The target was a DUF465 domain-containing protein from Alphaproteobacteria, with this sequence: MDGEFLDQQTLTETIEGLREQHVALNHEVDALTENGVIDQLKYARLKKEKLRIKDAISHLEDQLTPDIIA

The starting binder was a nanobody, numbered here sequentially along its chain: QVQLQESGGGLVQAGGSLRLSCTTSGFTSVLFLDSWFRQAPGEEREFVGAIVRVSGTTDYADSVKGRFTISRDNAKNTFYLQMNSLKTEDTAVYYCAKGDVLPLSRRPRDFDYWGQGTQVTVSS

Computed backbone of the complex, before any changes:
């Protein structure tokens, strides 16, 4: 019988995907600042997206069984 | 502002294949769960499967696992349901839907955006 939520493996993989996306955004921010290009709007959008991803990871970790959170 | 449109439904023989498409617009975040539901006459809408945008991870209802595959084309803002080895019990109106990854849900009530539905009829 299917549960009401996607399974724990999918949850874990989603959290991992979000962490990878967060790392990728950090790299993108670093590239902006290293090139000497000051695009304040793009920089602000990337920082906002990073915060949204961090918040999503926290909420998804609350859906995991606590004794299996890596 | 946001839209989902299904296409690709129709009549197909049992054992055959059909591919549904859901074209989306107005969605800019990776924080969505892209899913397919279906509803047969006299029944409640049931989860078929989903793909998580950010990870590409898929999850399926037991009744379709191994026969149906969900994929995404980010350049076209489209996700798909490839249906193989179709059975008469797969006959239903199929809906695409988008919900927030919070929570990662199979419940129709947790999805905020729905297409209008496309009929799939599997004949014996």
């Amino acid at each position: 019988m299917d549960g009401e939520f996607l399974d724990q493996q999918t949850l874990t993989e989603t959290i991992e995907g979000l962490r990878e996306q967060h790392v990728a955004l950090n790299h993108e921010v670093d590239a902006l600042t290293e090139n000497g290009v000051i695009d304040q709007l793009k920089y602000a959008r990337l920082k906002k997206e990073k915060l949204r991803i961090k918040d999503a990871i926290s909420h998804l970790e609350d859906q995991l069984t606590p004794d299996i959170i890596a | 502002q946001v839209q989902l449109q299904e296409s690709g439904g129709g009549l197909v023989q049992a054992g055959g294949s059909l591919r549904l498409s859901c074209t989306t617009s107005g969605f800019t975040s990776v924080l969505f769960l892209d899913s397919w539901f279906r509803q047969a006459p006299g029944e409640e809408r049931e989860f078929v499967g989903a793909i998580v945008r950010v990870s590409g991870t898929t999850d399926y209802a037991d009744s379709v696992k191994g026969r149906f595959t969900i994929s995404r084309d980010n350049a076209k803002n489209t996700f798909y349901l490839q249906m193989n080895s179709l059975k008469t019990e797969d006959t239903a109106v199929y809906y695409c839907a988008k919900g927030d990854v919070l929570p990662l849900s199979r419940r129709p009530r947790d999805f905020d955006y729905w297409g209008q539905g496309t009929q799939v009829t599997v004949s014996s």

All structures and effects on binding were computed, and none was tested by experiment.

The first mutant, R107→V in the binder's CDR3, likely tied with the starting design on predicted binding. Arginine had rested against target E4 and F5 and formed a salt bridge with E4. Valine kept only the packing with E4, while binder D59 gained a hydrogen bond to the backbone of target D7. The salt bridge therefore seemed dispensable. The starting design remained the incumbent, the best design so far and the parent of the next mutant.

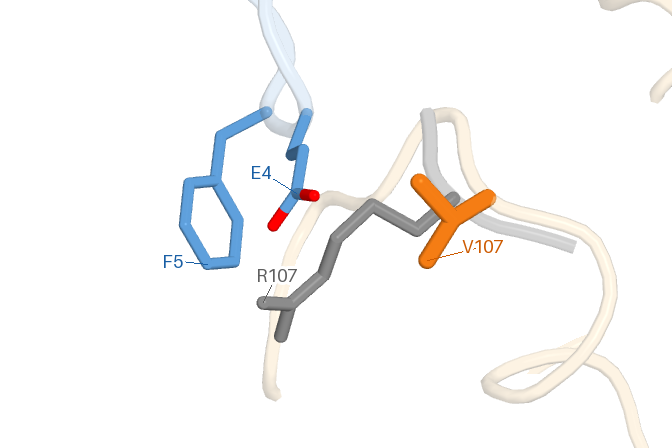
R107→V beside target E4 and F5, with the old side chain gray, the new one orange and the target's residues blue. Throughout, dashed lines are the polar contacts of just the one model drawn; the text goes by what most predictions agree on, which may be fewer bonds.

Taken on its own, L31→D in CDR1 appeared to disfavor predicted binding strongly. Leucine had packed against target R52, so an aspartate might have offered a salt bridge, yet the mutant could not be placed reliably on the target. The position probably needed leucine's nonpolar surface more than a complementary charge.

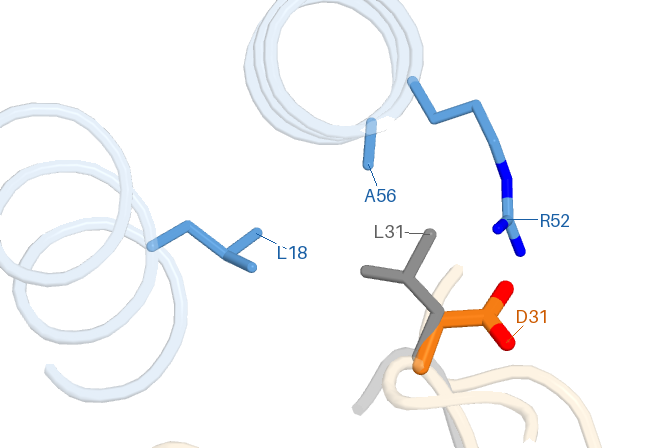
L31→D overlaid on the earlier design's pose, with target L18, R52 and A56.

Together, S55→G in CDR2 and P103→I in CDR3 enhanced the modeled affinity, and this mutant became the incumbent. Serine had grazed target E13, T14 and G17, whereas glycine brushed only G17. Isoleucine lay against target F5, as proline had. Nearby, binder L102 gained a backbone hydrogen bond to target Q63, while binder L104 lost its packing with target T14 and L60. Neither change was tried alone, so the credit belonged to the pair.

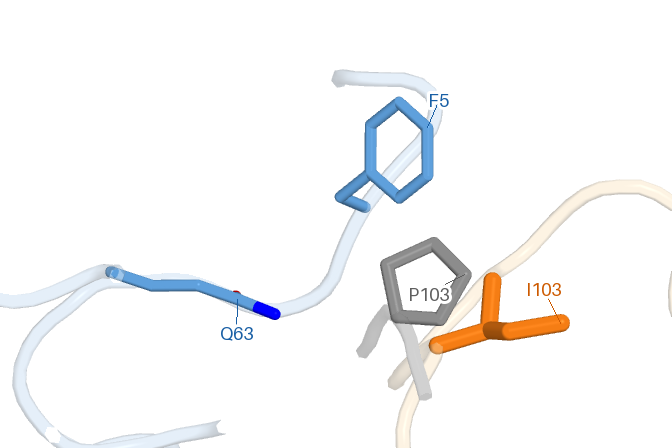
P103→I with target F5 and Q63.

The expected effect of V54→S on affinity was severely detrimental. This CDR2 valine had sat against L18 and Q21 on a target helix, and with serine there, no dependable complex emerged. A small hydroxyl-bearing side chain was presumably a poor substitute for branched hydrocarbon beside the target's leucine.

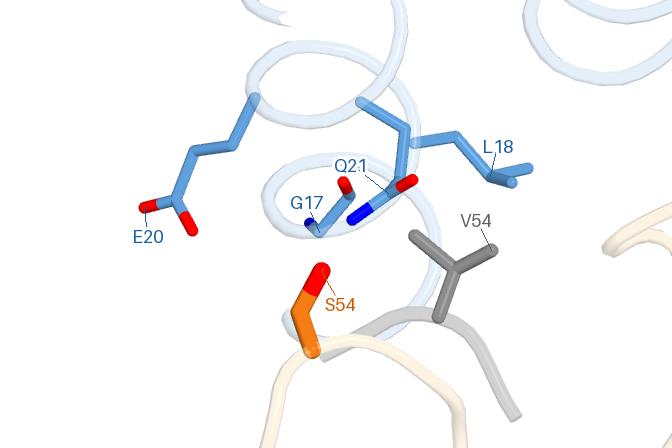
V54→S with target G17, L18, E20 and Q21.

Combining T57→E in CDR2 with R107→Y in CDR3 was predicted to make a far poorer binder. Threonine had packed against target T10 and E13 and hydrogen-bonded to E13, while arginine had engaged target E4 and F5. The mutant's position on the target was uncertain. Repulsion between the new glutamate and target E13 was a plausible cause, but the tyrosine could not be ruled out.

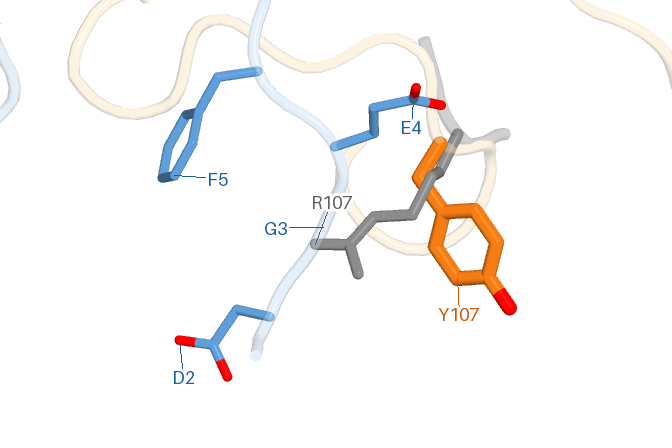
R107→Y with target D2, G3, E4 and F5.

Predicted binding after L102→H in CDR3 was stronger, and the change was carried forward. Histidine kept leucine's packing with target A56 and H59 and its backbone hydrogen bond to target Q63. The gains lay elsewhere: binder L31 met target E49, binder F47 met target L6, and binder D59 hydrogen-bonded to the backbone of target D7. The ring may have helped by subtly reseating the whole nanobody.

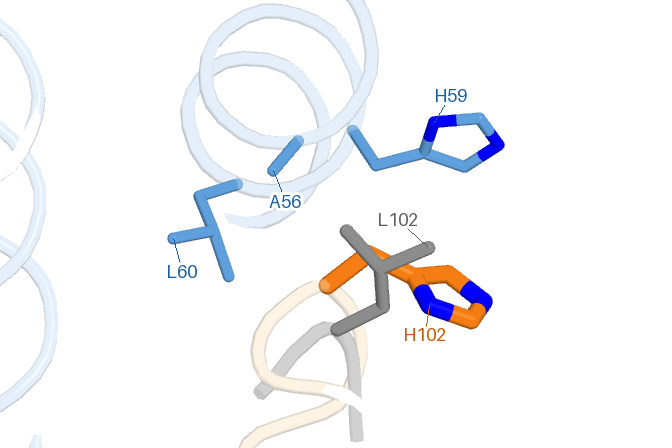
L102→H with target A56, H59 and L60.

Against the new incumbent, the CDR3 pair R106→G and D110→K likely lost heavily on modeled binding. Binder R106 had formed a salt bridge with target D2, paired its backbone with that of target E4, and stretched along E4, F5 and L6. Binder D110 had only skimmed target F5. The mutant had no trustworthy bound arrangement. Glycine's missing side chain and added flexibility could have been responsible, as could the charge reversal at 110.

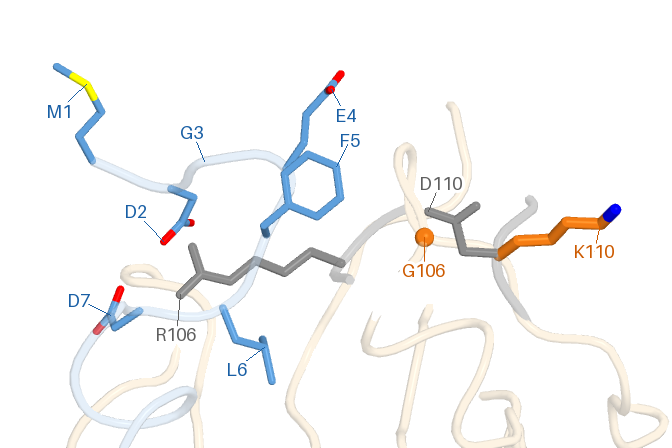
R106→G and D110→K overlaid on the earlier design's pose, with target M1 through D7.

By itself, V30→G in CDR1 appeared to weaken computed binding greatly. Valine's backbone had hydrogen-bonded to target E49, but glycine made no lasting contact. Binder S29 and L31 also lost their hold on E49, and binder V101 came away from target L18. Since glycine can make the same backbone bond in principle, valine had probably helped to hold the loop in shape.

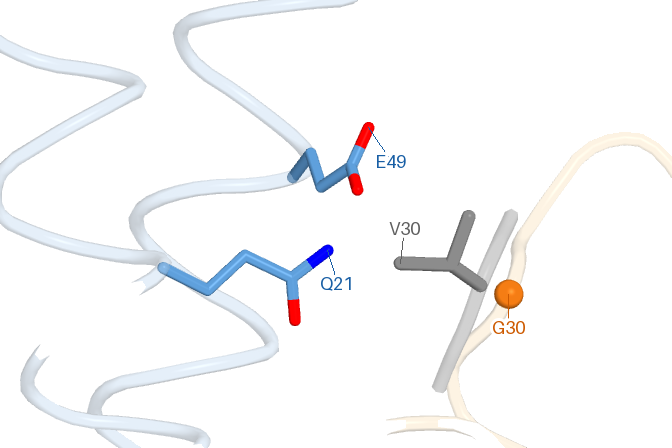
V30→G with target Q21 and E49.

The mutant carrying S29→M in CDR1 and R106→S in CDR3 had sharply reduced predicted affinity. Binder S29 had hydrogen-bonded to target E49, and binder R106 had gripped the target's N-terminal loop. Methionine lacked the hydroxyl for the first job and serine the reach for the second. With no reliable placement of the mutant, either loss or both could have been to blame.

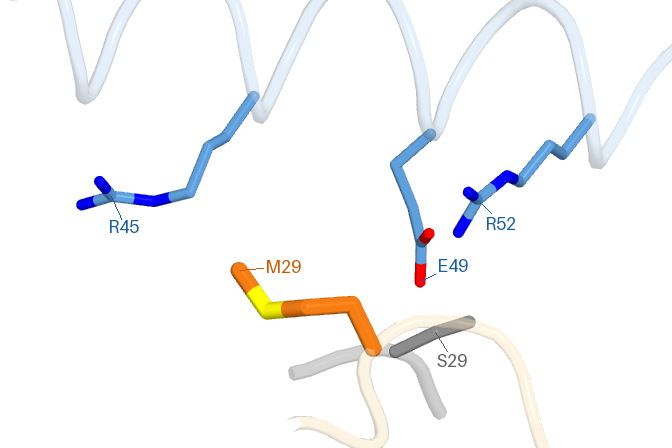
S29→M overlaid on the earlier design's pose, with target R45, E49 and R52.

The computed effect of T57→A in CDR2 with L104→W in CDR3 was highly detrimental. Binder L104 had paired backbones with target L6 and nestled among L6, T10, L11, T14 and L60. The mutant did not settle convincingly on the target. Tryptophan may have been too large for that pocket, although alanine also removed the hydroxyl with which binder T57 could bond to target E13.

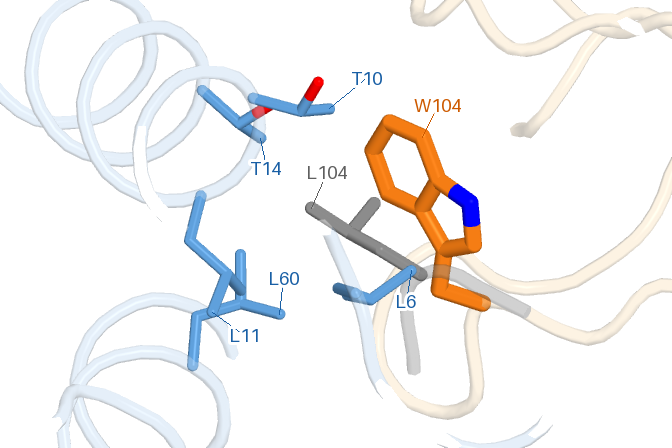
L104→W with target L6, T10, L11, T14 and L60.

T57→S was predicted to leave binding essentially unchanged, so the incumbent stood. Serine kept the packing with target T10 and the hydrogen bond to target E13, giving up only the packing with E13. Threonine's extra methyl group thus seemed to contribute little.

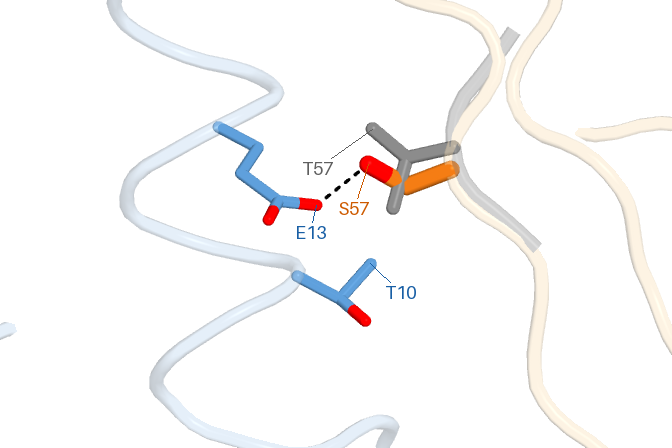
T57→S with target T10 and E13.

Modeled binding after H102→V and R107→N, both in CDR3, was weaker. Valine preserved histidine's contacts with target A56, H59 and Q63. Asparagine replaced arginine's salt bridge to target E4, and its packing with E4 and F5, with a hydrogen bond to E4. The contacts that binder L31, F47 and D59 had gained with histidine disappeared. That reversal, and the earlier tolerance of valine at 107, pointed toward position 102 without proving it.

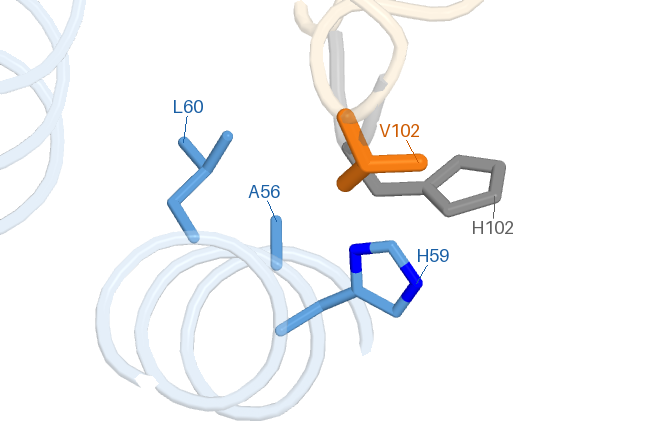
H102→V with target A56, H59 and L60.

Against the incumbent, R53→E in CDR2 likely won on predicted binding, and it was kept. Neither arginine nor glutamate touched the target consistently, so the contacts did not explain why this charge reversal helped.

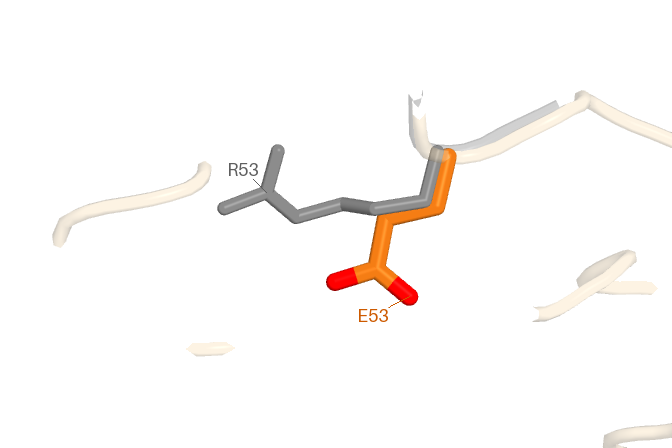
R53→E, with no target residue near enough to be drawn.

Taken alone, R106→M appeared neutral for predicted binding and was not adopted. Methionine kept the backbone pairing with target E4 and lay along target G3, E4, F5 and L6. Arginine's salt bridges to target D2 and D7 were gone, as were the contacts of binder D62 with target D2. A long side chain covering this loop apparently mattered more than a positive charge, consistent with the poor showing of the pairs containing glycine or serine here.

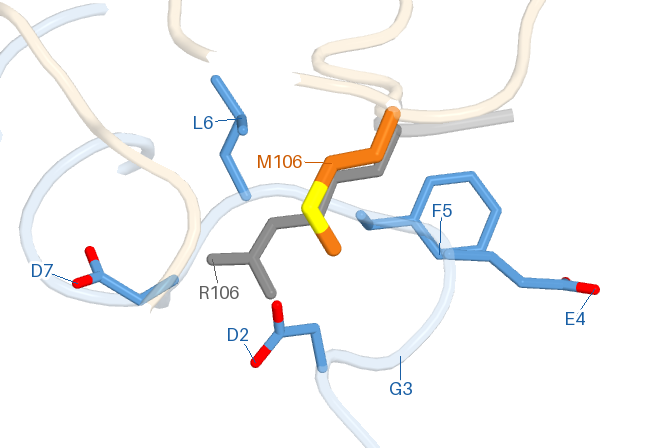
R106→M with target D2 through D7.

S105→W in CDR3 greatly reduced the modeled affinity. Serine had made only glancing contact with target E4, F5 and L6. Tryptophan packed against L6, but binder L33 and F47 lost that same residue, and binder T57 lost its hydrogen bond to target E13. The large ring seemed to have gained its contact by displacing more useful ones.

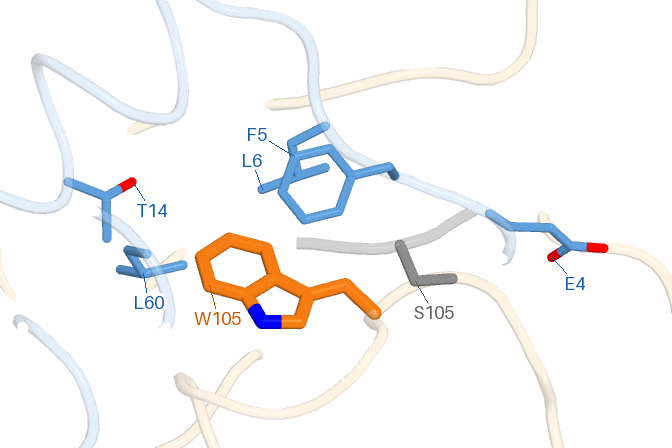
S105→W with target E4, F5, L6, T14 and L60.

The expected effect of S29→Y on affinity was very harmful. Serine's hydrogen bond to target E49 gave way to tyrosine packing against target R52. Binder V30 and L31 also let go of E49, and binder L104 lost target T10. New hydrogen bonds from binder H102 to target D55 and from binder S105 to the backbone of target E4 did not compensate. As methionine may have done, the bulky residue probably disturbed the fit of CDR1.

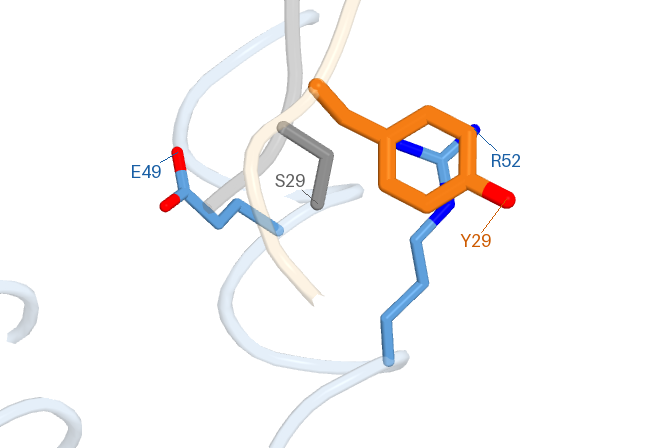
S29→Y with target E49 and R52.

L104→R was predicted to make the nanobody a much poorer binder. Leucine had filled the space among target L6, T10, L11, T14 and L60, with backbone hydrogen bonds to target L6 and Q63. No credible docking emerged with arginine, probably because a long, charged side chain was costly to bury in so nonpolar a pocket.

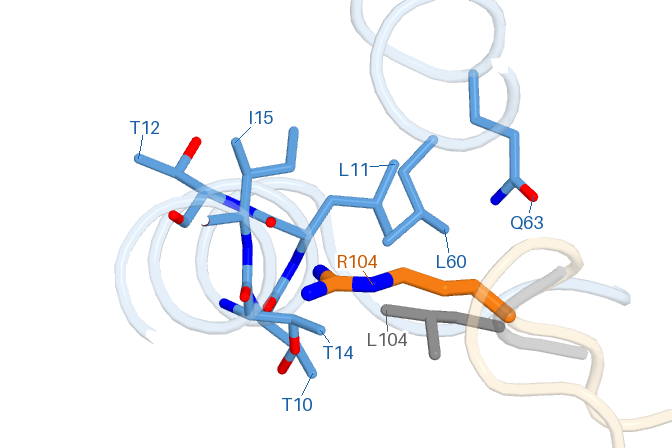
L104→R overlaid on the earlier design's pose, with target residues including T10, L11, T14, L60 and Q63.

The best design overall carried R53→E, S55→G, L102→H and P103→I. It was predicted to bind far better than the starting nanobody, though its interface was modeled with only moderate confidence. Its sequence was: QVQLQESGGGLVQAGGSLRLSCTTSGFTSVLFLDSWFRQAPGEEREFVGAIVEVGGTTDYADSVKGRFTISRDNAKNTFYLQMNSLKTEDTAVYYCAKGDVHILSRRPRDFDYWGQGTQVTVSS

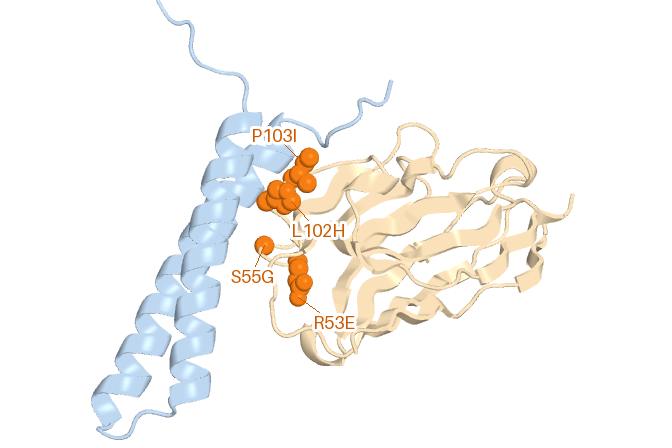
The whole final complex, with the target pale blue, the binder pale orange and the side chains that differ from the start as orange spheres.

The predictions favored a binder whose CDR3 ran along the target's N-terminal loop, with the backbones of binder residues 104 and 106 bonded to target L6 and E4. Binder position 104 suited leucine, sized for the pocket between that loop and the target's helices. Position 105 did better small, and 106 appeared to need length, whether from arginine or methionine, while 107 could spare its charge. Histidine was preferred at binder 102, against target A56 and H59. Isoleucine at 103 and glycine at 55 were favored as a pair, and glutamate at 53 for reasons the contacts did not reveal.

Along the target's helices, the models favored nonpolar side chains at binder 31, against target E49, R52 and I53, and at binder 54, against target L18 and Q21. Binder 57 accepted either threonine or serine as a partner for target E13, and binder S29 and V30 appeared to keep CDR1 seated at target E49. The predictions argued against charge at binder 31 or 104, a small polar residue at 54, glycine at 30, and large aromatic rings at 29 or 105, even where those rings made new contacts of their own.